# Changing a minibinder against a Bradyrhizobium VOC family protein

The target is a VOC family protein from Bradyrhizobium.

Target sequence: MLNAYLFYQDTCEAAFNFYAKVLGGKIEAMIRSSEAPPDMPATPGREKMIMHARMSLPDGGVLMASDVAAEHFHKPQGFSISLQVADPAEGERKFNALADGGAVTMPFAKTFWARGFGMCVDKFGIPWMVNCPAEGM

Starting binder: GEERLRRALREAEGPIEDFVEAVNSAIDESNGGNLSRAEPDPRFVLALPAFFAQLDDKGFDDAEMKVILHAAWDLFKRVMAAR

Predicted structure:
């Protein structure tokens, strides 16, 4: 099985709480650096960082993530997470929610191949697509 | 309970061994094997995500993954002490 693993700069918990709210995700793991063995090497100030998080989505998708120190963080780019949503009204609501506080890179609209499609970068820097495929064809 | 966690540890032997190998290699490359002076090596930083990804793939829950992490670190320390 193939799953995405995302990296955040101190915002992993906030991002996952956001996805739980707007996508209906269920957080199944949220392991903090403070829960690691106390003698395990850690970057100073990392006590609040998320060491590992896992979320399941209603459609069966899985997201995993962690926080990384600033010197190891790189802006997410060159990929998008694609959500397939059957109902265009629901797709539009999820798209607008993901884009809130971020940037729309392609407005959500009907295309020749989809009942709705849009692209955005969320307020945590993750690029998304929302696709409502054409029915029956 | 305790029997569930013991089974989890047995089933996590592969991921635990992989984690110990990754951390040991990262320390050797970054600091000539001196654990007390190790700077985070990129491979050490990524050992935890790879470890947790393996545990998630095996279906361990949050409590099990924490116990497994602690066991893996205890094993690593015993390996280092034997060197």
């Amino acid at each position: 099985m193939l799953n995405a693993y995302l990296f955040y700069q101190d915002t992993c918990e906030a991002a996952f709480n956001f996805y739980a709210k707007v996508l209906g995700g269920k957080i199944e793991a949220m392991i903090r650096s403070s829960e690691a063995p106390p003698d395990m090497p850690a970057t100073p100030g990392r006590e609040k960082m998320i060491m590992h998080a896992r979320m399941s989505l209603p459609d069966g998708g899985v997201l995993m993530a962690s926080d990384v120190a600033a010197e190891h963080f790189h802006k997410p780019q060159g990929f998008s997470i694609s959500l397939q949503v059957a109902d265009p009204a629901e797709g539009e609501r999820k798209f607008n929610a993901l884009a809130d506080g971020g940037a729309v890179t392609m407005p959500f609209a009907k295309t020749f191949w989809a009942r709705g499609f849009g692209m955005c970068v969320d307020k945590f820097g993750i690029p998304w697509m929302v696709n409502c495929p054409a029915e029956g064809m | 309970g305790e029997e569930r966690l013991r089974r989890a540890l047995r089933e996590a032997e592969g991921p635990i061994e992989d984690f110990v190998e990754a951390v040991n290699s990262a320390i050797d490359e970054s600091n000539g094997g001196n654990l007390s002076r190790a700077e985070p090596d990129p491979r050490f930083v990524l050992a935890l995500p790879a470890f947790f990804a393996q545990l998630d793939d095996k279906g361990f829950d949050d409590a099990e993954m924490k116990v497994i992490l602690h066991a893996a670190w205890d094993l690593f320390k015993r390996v280092m002490a034997a060197r």

Every structure and outcome here is a prediction, and none rests on measurement.

## Lysine in place of Leu46, tyrosine in place of Phe52

What happens when the binder's second helix gains a charge and a hydroxyl?

Computed binding goes down sharply, and the mutant cannot be placed reliably. Leu46 has no steady target contact, whereas Phe52 rests against the target's Ile31, Met51 and His52. A hydroxyl may fit poorly there, though the lysine could also be responsible.

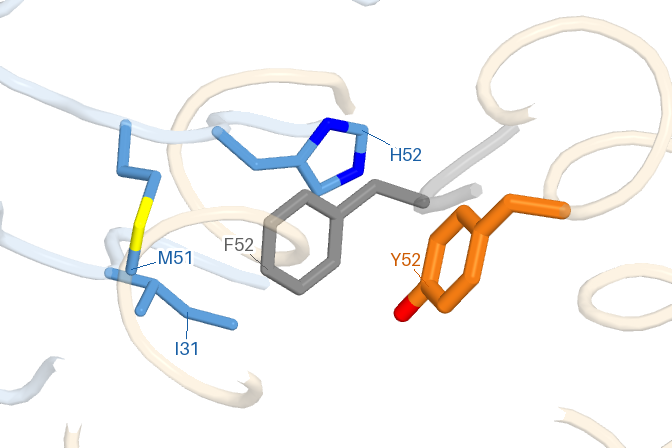
Tyrosine (orange) in place of Phe52 (gray), laid onto the earlier pose, with target Ile31, Met51 and His52 (blue). Each close-up shows one of several predicted models, with close polar atoms joined by dashes; the description keeps to bonds found in a majority of the models.

## Serine in place of Asp56

How does a smaller, neutral side chain fare in the second helix?

Computed binding goes up, making this mutant the current lead. Serine gives up aspartate's salt bridge to target Arg54 but hydrogen-bonds to both that residue and His52. The backbone of binder Phe60 also gains a hydrogen bond to Arg54. A compact polar group seems to suit these target strands better than a charge.

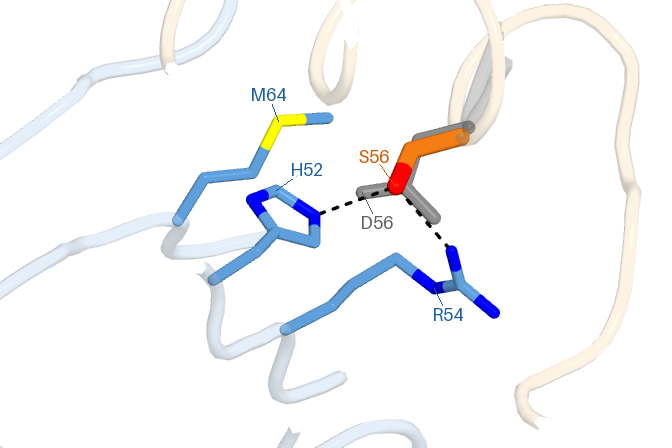
Serine in place of Asp56, with target His52, Arg54 and Met64.

## Isoleucine in place of Asp62, leucine in place of Trp73

What do these aliphatic side chains do in the third helix?

They send computed binding far down, leaving no dependable pose. Asp62 only grazes the target, but Trp73 lies along its loop at Pro37, Asp39, Met40 and Pro41, hydrogen-bonding to Asp39. Leucine has less reach and no side-chain donor, a plausible but unisolated cause.

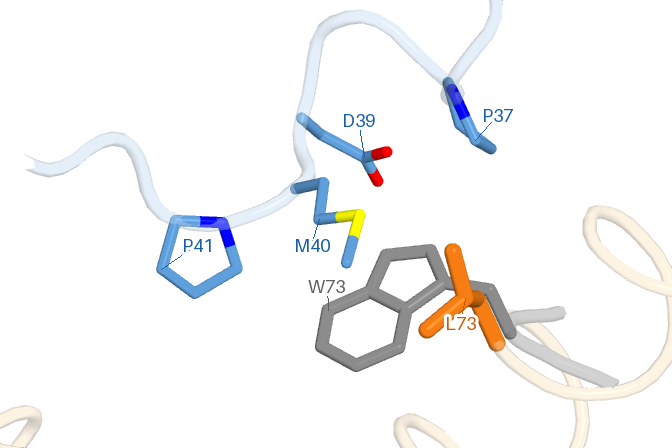
Leucine in place of Trp73, with target Pro37, Asp39, Met40 and Pro41.

## Lysine in place of Pro42, arginine in place of Leu69

How does the binder respond to positive charges in its second and third helices?

Computed binding goes down steeply, and the pose becomes uncertain. Pro42 makes no lasting contact, while Leu69 nestles among target Ala36, Pro37, Met40 and Met51. These nonpolar neighbors would probably accommodate a charge badly, although the lysine may contribute.

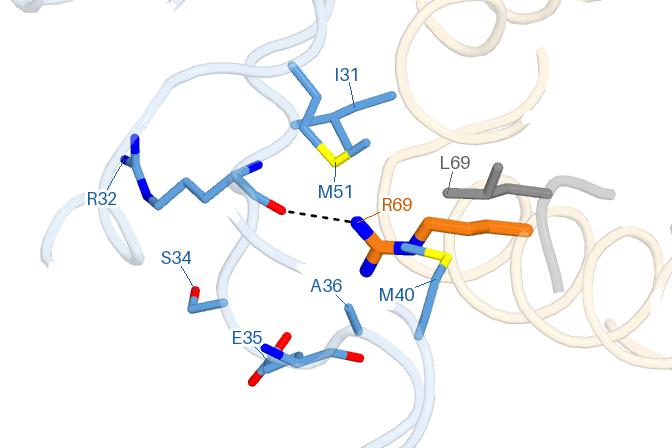
Arginine in place of Leu69, with target residues including Ile31, Ala36, Met40 and Met51.

## Histidine in place of Phe19, serine in place of Pro42

What follows from polar residues in the first and second helices?

Computed binding goes down. Histidine loses Phe19's faint touch on target Met40, and position 42 stays out of steady contact. The hydrogen bonds from binder Ser56 and Phe60 to target Arg54 vanish despite new packing elsewhere, suggesting an indirect shift.

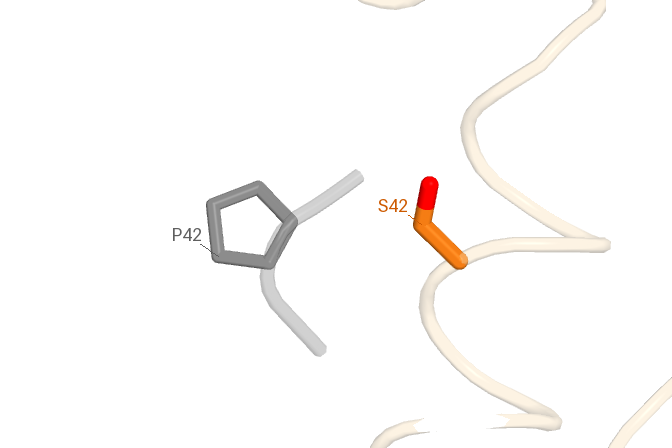
Serine in place of Pro42, with the old binder laid onto the new pose and no target residue close enough to draw.

## Histidine in place of Phe44, leucine in place of Asp62

How does a more polar ring in the second helix combine with a nonpolar residue in the third?

The pair takes computed binding down. Leu62 makes firmer contact with target Ile31, but His44 loses phenylalanine's packing against target Met40 and Pro41. Binder Ser56 also parts from target Arg54. The lost hydrophobic contact may outweigh the new one.

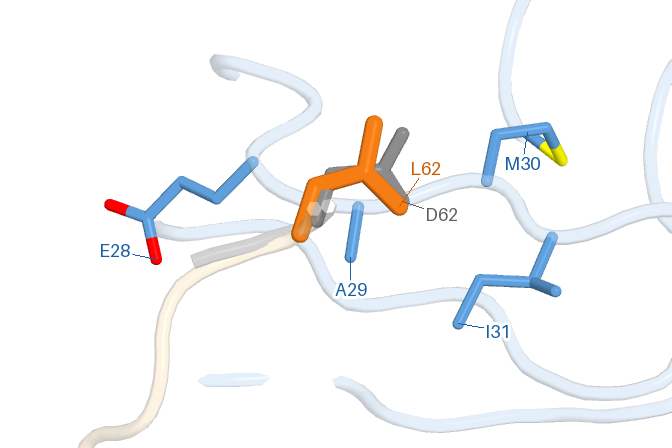
Leucine in place of Asp62, with target Glu28, Ala29, Met30 and Ile31.

## Phenylalanine in place of Pro40, tryptophan in place of Phe44

What does extra aromatic bulk do in the second helix?

Computed binding holds about level, so the current lead stays. Phe40 loses proline's contact with target Pro41, while Trp44 keeps the packing against target Met40 and Pro41. That loop apparently accepts either large hydrophobic ring at binder position 44.

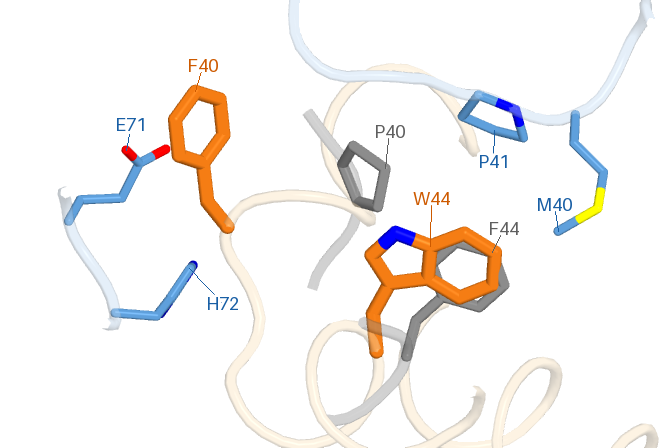
Tryptophan in place of Phe44 and phenylalanine in place of Pro40, with target Met40, Pro41, Glu71 and His72.

## Glutamate in place of Leu48, glutamine in place of Pro49

What if these neighbors in the second helix both turn polar?

Computed binding goes down a long way. Glu48 still meets target Met40, but now sets a charge against it. Gln49 abandons proline's seat on target Tyr5 and Phe7 and merely brushes Val68. Binder Phe52 also loses target Ile31. Either change could be a poor match for this nonpolar surface.

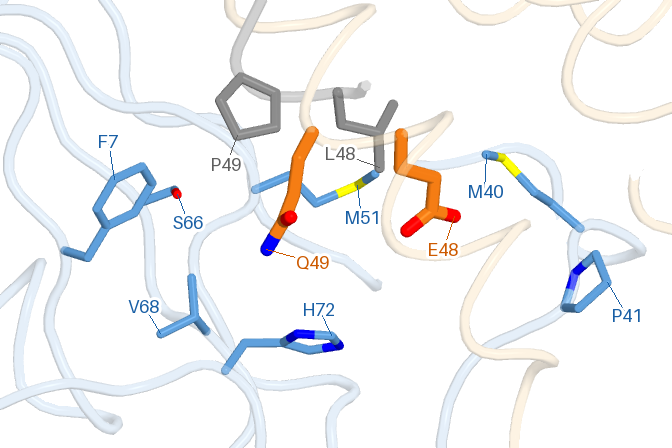
Glutamate in place of Leu48 and glutamine in place of Pro49, with target residues including Phe7, Met40 and Val68.

## Glutamate in place of Pro42, alanine in place of Pro49

What comes of replacing these prolines in the second helix?

Up goes computed binding, and the mutant becomes the current lead. Where Pro42 had no steady partner, glutamate lies against target His72 and hydrogen-bonds to His74. Alanine preserves the packing on target Tyr5 and Phe7. Removing prolines may also steady the helix, but neither change can claim the gain alone.

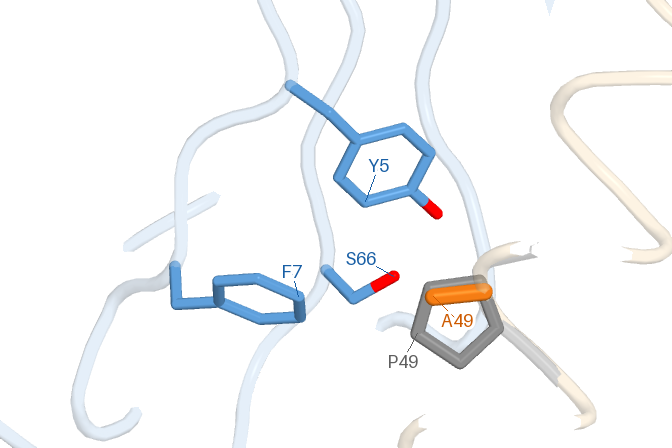
Alanine in place of Pro49, with target Tyr5, Phe7 and Ser66.

## Arginine in place of Asn24

How does a long, charged side chain fare in the first helix?

Computed binding goes down drastically, with no trustworthy pose. Asn24 has no steady contact with the target, so the contacts do not explain this result.

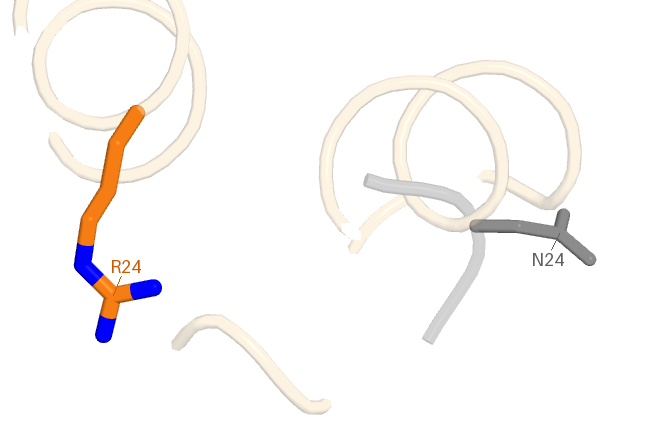
Arginine in place of Asn24, laid onto the earlier pose, with no target residue close enough to draw.

## Serine in place of Ala47, asparagine in place of Asp62

What do these modest changes in the second and third helices do?

They bring computed binding down. Position 47 stays off the target. Asn62 keeps aspartate's contact with target Ala29 and its hydrogen bond to the Met30 backbone, and adds packing on Met30 and Ile31. Contacts shuffle elsewhere, but none clearly accounts for the decline.

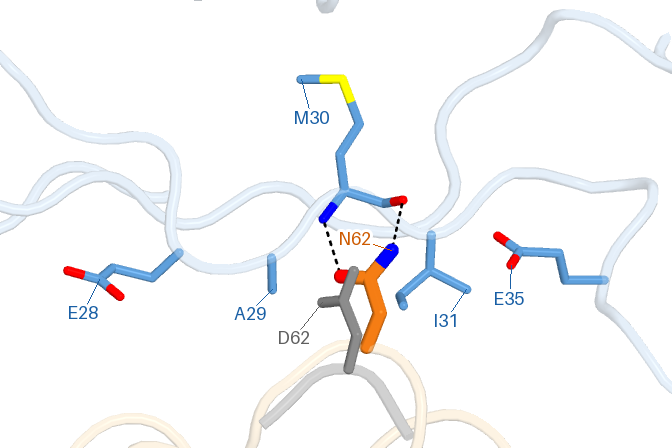
Asparagine in place of Asp62, with target Glu28, Ala29, Met30, Ile31 and Glu35.

## Glutamate in place of Arg37, lysine in place of Met65

What is the effect of reversing a charge in the second helix and adding one in the third?

Computed binding goes down. Glu37 just reaches target Ala42, where arginine had no steady contact. Lys65 lies against target Ile31 and His52 as methionine did, but binder Ser56 and Phe60 lose their hydrogen bonds to target Arg54. Repulsion between lysine and that arginine is one possible reason.

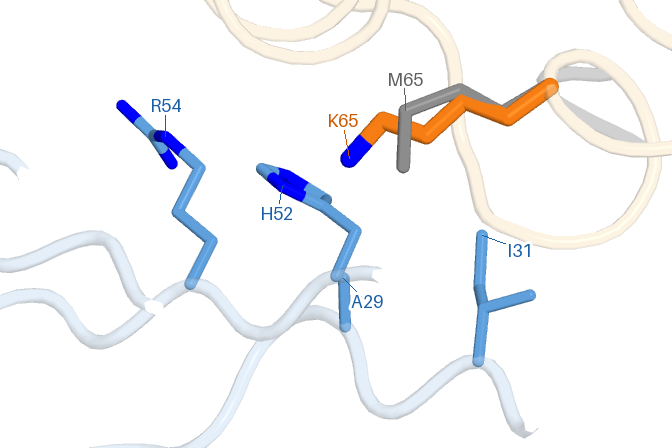
Lysine in place of Met65, with target Ala29, Ile31, His52 and Arg54.

## Arginine in place of Pro40, valine in place of Lys66

What happens when the second helix gains a positive charge and the third loses one?

Computed binding goes up, and both changes pass into the current lead. Arg40 gives up proline's contacts with target Pro41, Ala42 and His72. Val66 still touches target Glu35 but lacks lysine's salt bridge to it and contact with Ile31. The gain may arise elsewhere: binder Ala53 now meets target Met64, Asp62 meets Ile31, and Asp57 forms a salt bridge with Arg54.

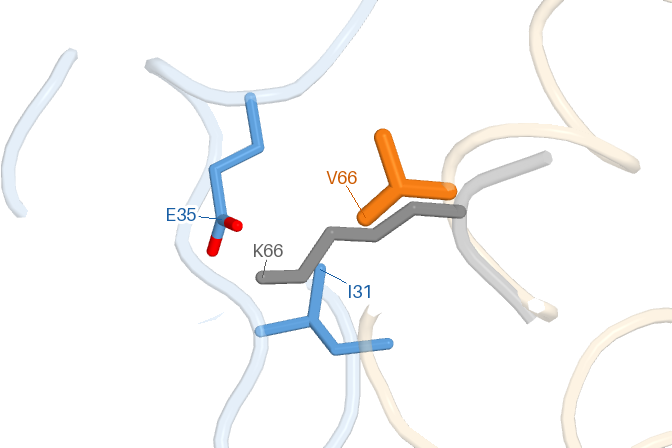
Valine in place of Lys66, with target Ile31 and Glu35.

## Arginine in place of Trp73

How does a long, charged side chain compare with this ring in the third helix?

Computed binding barely moves, and the current lead keeps tryptophan. Arginine still lies along target Pro37, Asp39 and Met40, though it loses Pro41 and the hydrogen bond to Asp39. Binder Phe76 picks up target Pro41. Reach may matter more here than aromaticity, which would fit the earlier leucine mutant.

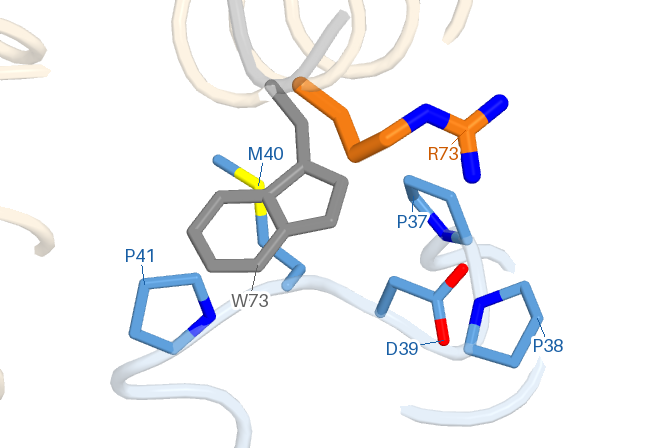
Arginine in place of Trp73, with the target loop from Pro37 to Pro41.

## Isoleucine in place of Ala49, tyrosine in place of Asp57

What do these larger side chains do in the second helix?

Computed binding goes down heavily. Ile49 still contacts target Tyr5 and Phe7, but its branched bulk may crowd them. Tyr57 loses aspartate's salt bridge to target Arg54 and finds no new partner. Binder Glu42 also lets go of target His74. Either change could be responsible.

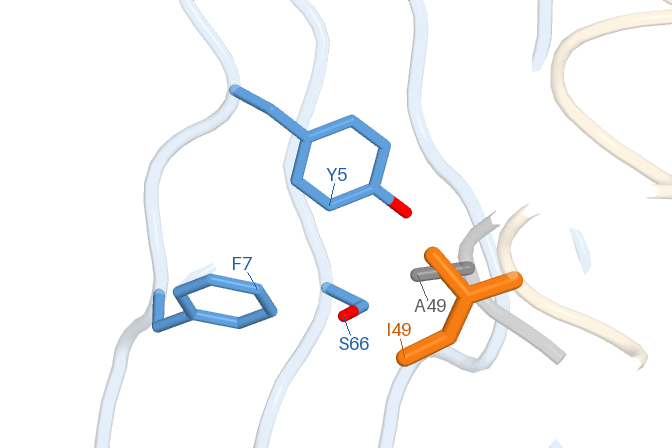
Isoleucine in place of Ala49, with target Tyr5, Phe7 and Ser66.

## Isoleucine in place of Phe44, serine in place of Phe52

How does the second helix fare without these rings?

Computed binding goes far down, and the binder adopts a different pose. Ile44 meets target Met40 and Met51 instead of Met40 and Pro41. Ser52 hydrogen-bonds to target His52 and Arg54 but loses Ile31 and Met51. The new polar bonds apparently cannot replace the aromatic packing.

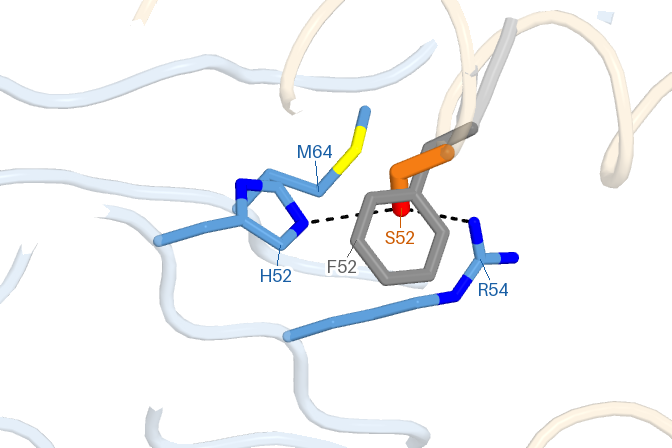
Serine in place of Phe52, with the old binder laid onto the new pose, beside target His52, Arg54 and Met64.

## Leucine in place of Phe52

What happens when this second-helix position stays hydrophobic but loses its ring?

Computed binding goes down sharply, and no convincing pose emerges. This lone change shows the importance of Phe52, which lies against target Ile31, Met51 and His52. Together with the tyrosine and serine mutants, it suggests that the site needs a flat, wholly nonpolar ring.

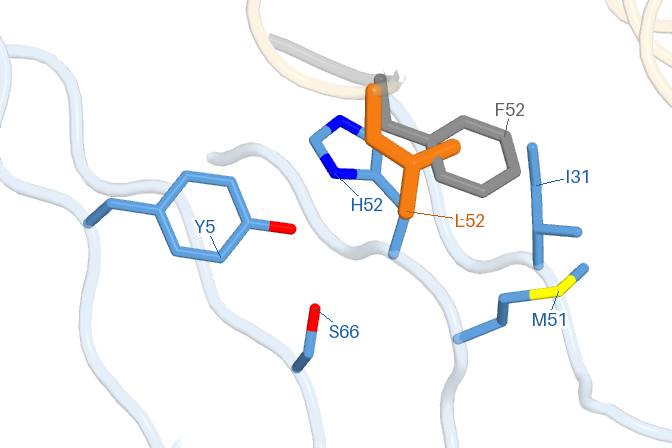
Leucine in place of Phe52, laid onto the earlier pose, with target Tyr5, Ile31, Met51, His52 and Ser66.

## Asparagine in place of Asp41

What does neutralizing this acid in the second helix do?

Computed binding stays essentially unchanged, and the current lead stands. Both side chains only skim target His72, so the charge probably matters little.

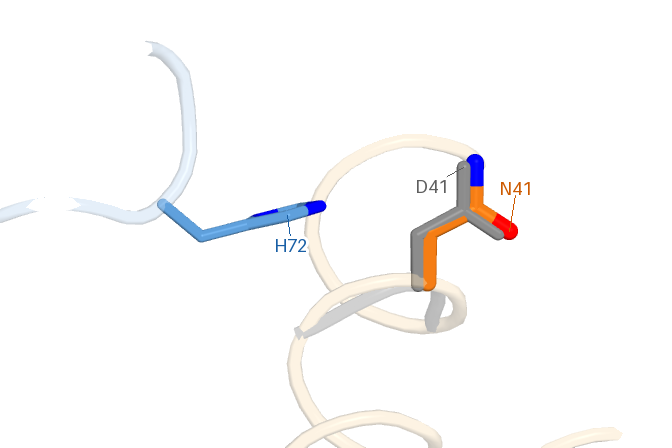
Asparagine in place of Asp41, with target His72.

## What the predictions favor against this target

The best design carries Arg40, Glu42, Ala49, Ser56 and Val66. Its computed binding is far above that of the starting binder, and its interface is confidently predicted.

Final binder: GEERLRRALREAEGPIEDFVEAVNSAIDESNGGNLSRAERDERFVLALAAFFAQLSDKGFDDAEMVVILHAAWDLFKRVMAAR

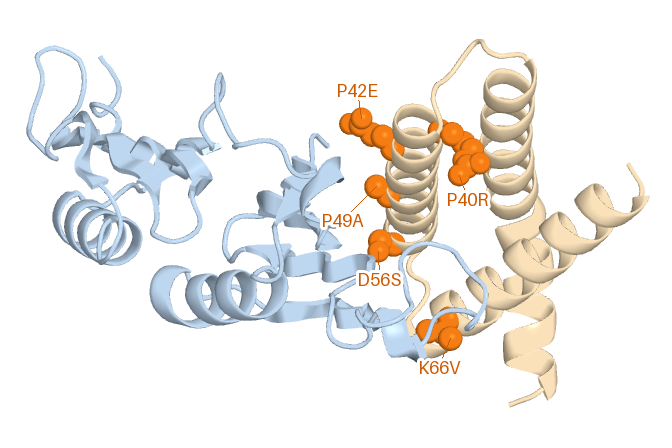
The final complex, with the target pale blue, the binder pale orange and side chains that differ from the start as orange spheres.

The predictions favor a hydrophobic face built from the binder's second and third helices. Phenylalanine at position 52, against target Ile31, Met51 and His52, is the clearest requirement, with Met65 alongside it. The target's loop from Ala36 to Pro41 favors a large hydrophobic ring at binder position 44, leucines at 48 and 69, and a long side chain such as tryptophan or arginine at 73. Target Tyr5 and Phe7 appear to prefer something compact at binder position 49.

Polar contacts surround this face. Serine is favored over aspartate at binder position 56, beside target His52. In the final model, binder Glu42 pairs with target His74, Asp57 with Arg54, and Lys77 with Asp39, while Asp62 and His70 hydrogen-bond to the target's backbone.

The predictions argue against replacing binder Phe52, placing charges at 48, 65 or 69, or enlarging the side chain at 49, although most of that evidence comes from paired changes. They also disfavor arginine at binder position 24, even though the asparagine there makes no steady contact with the target.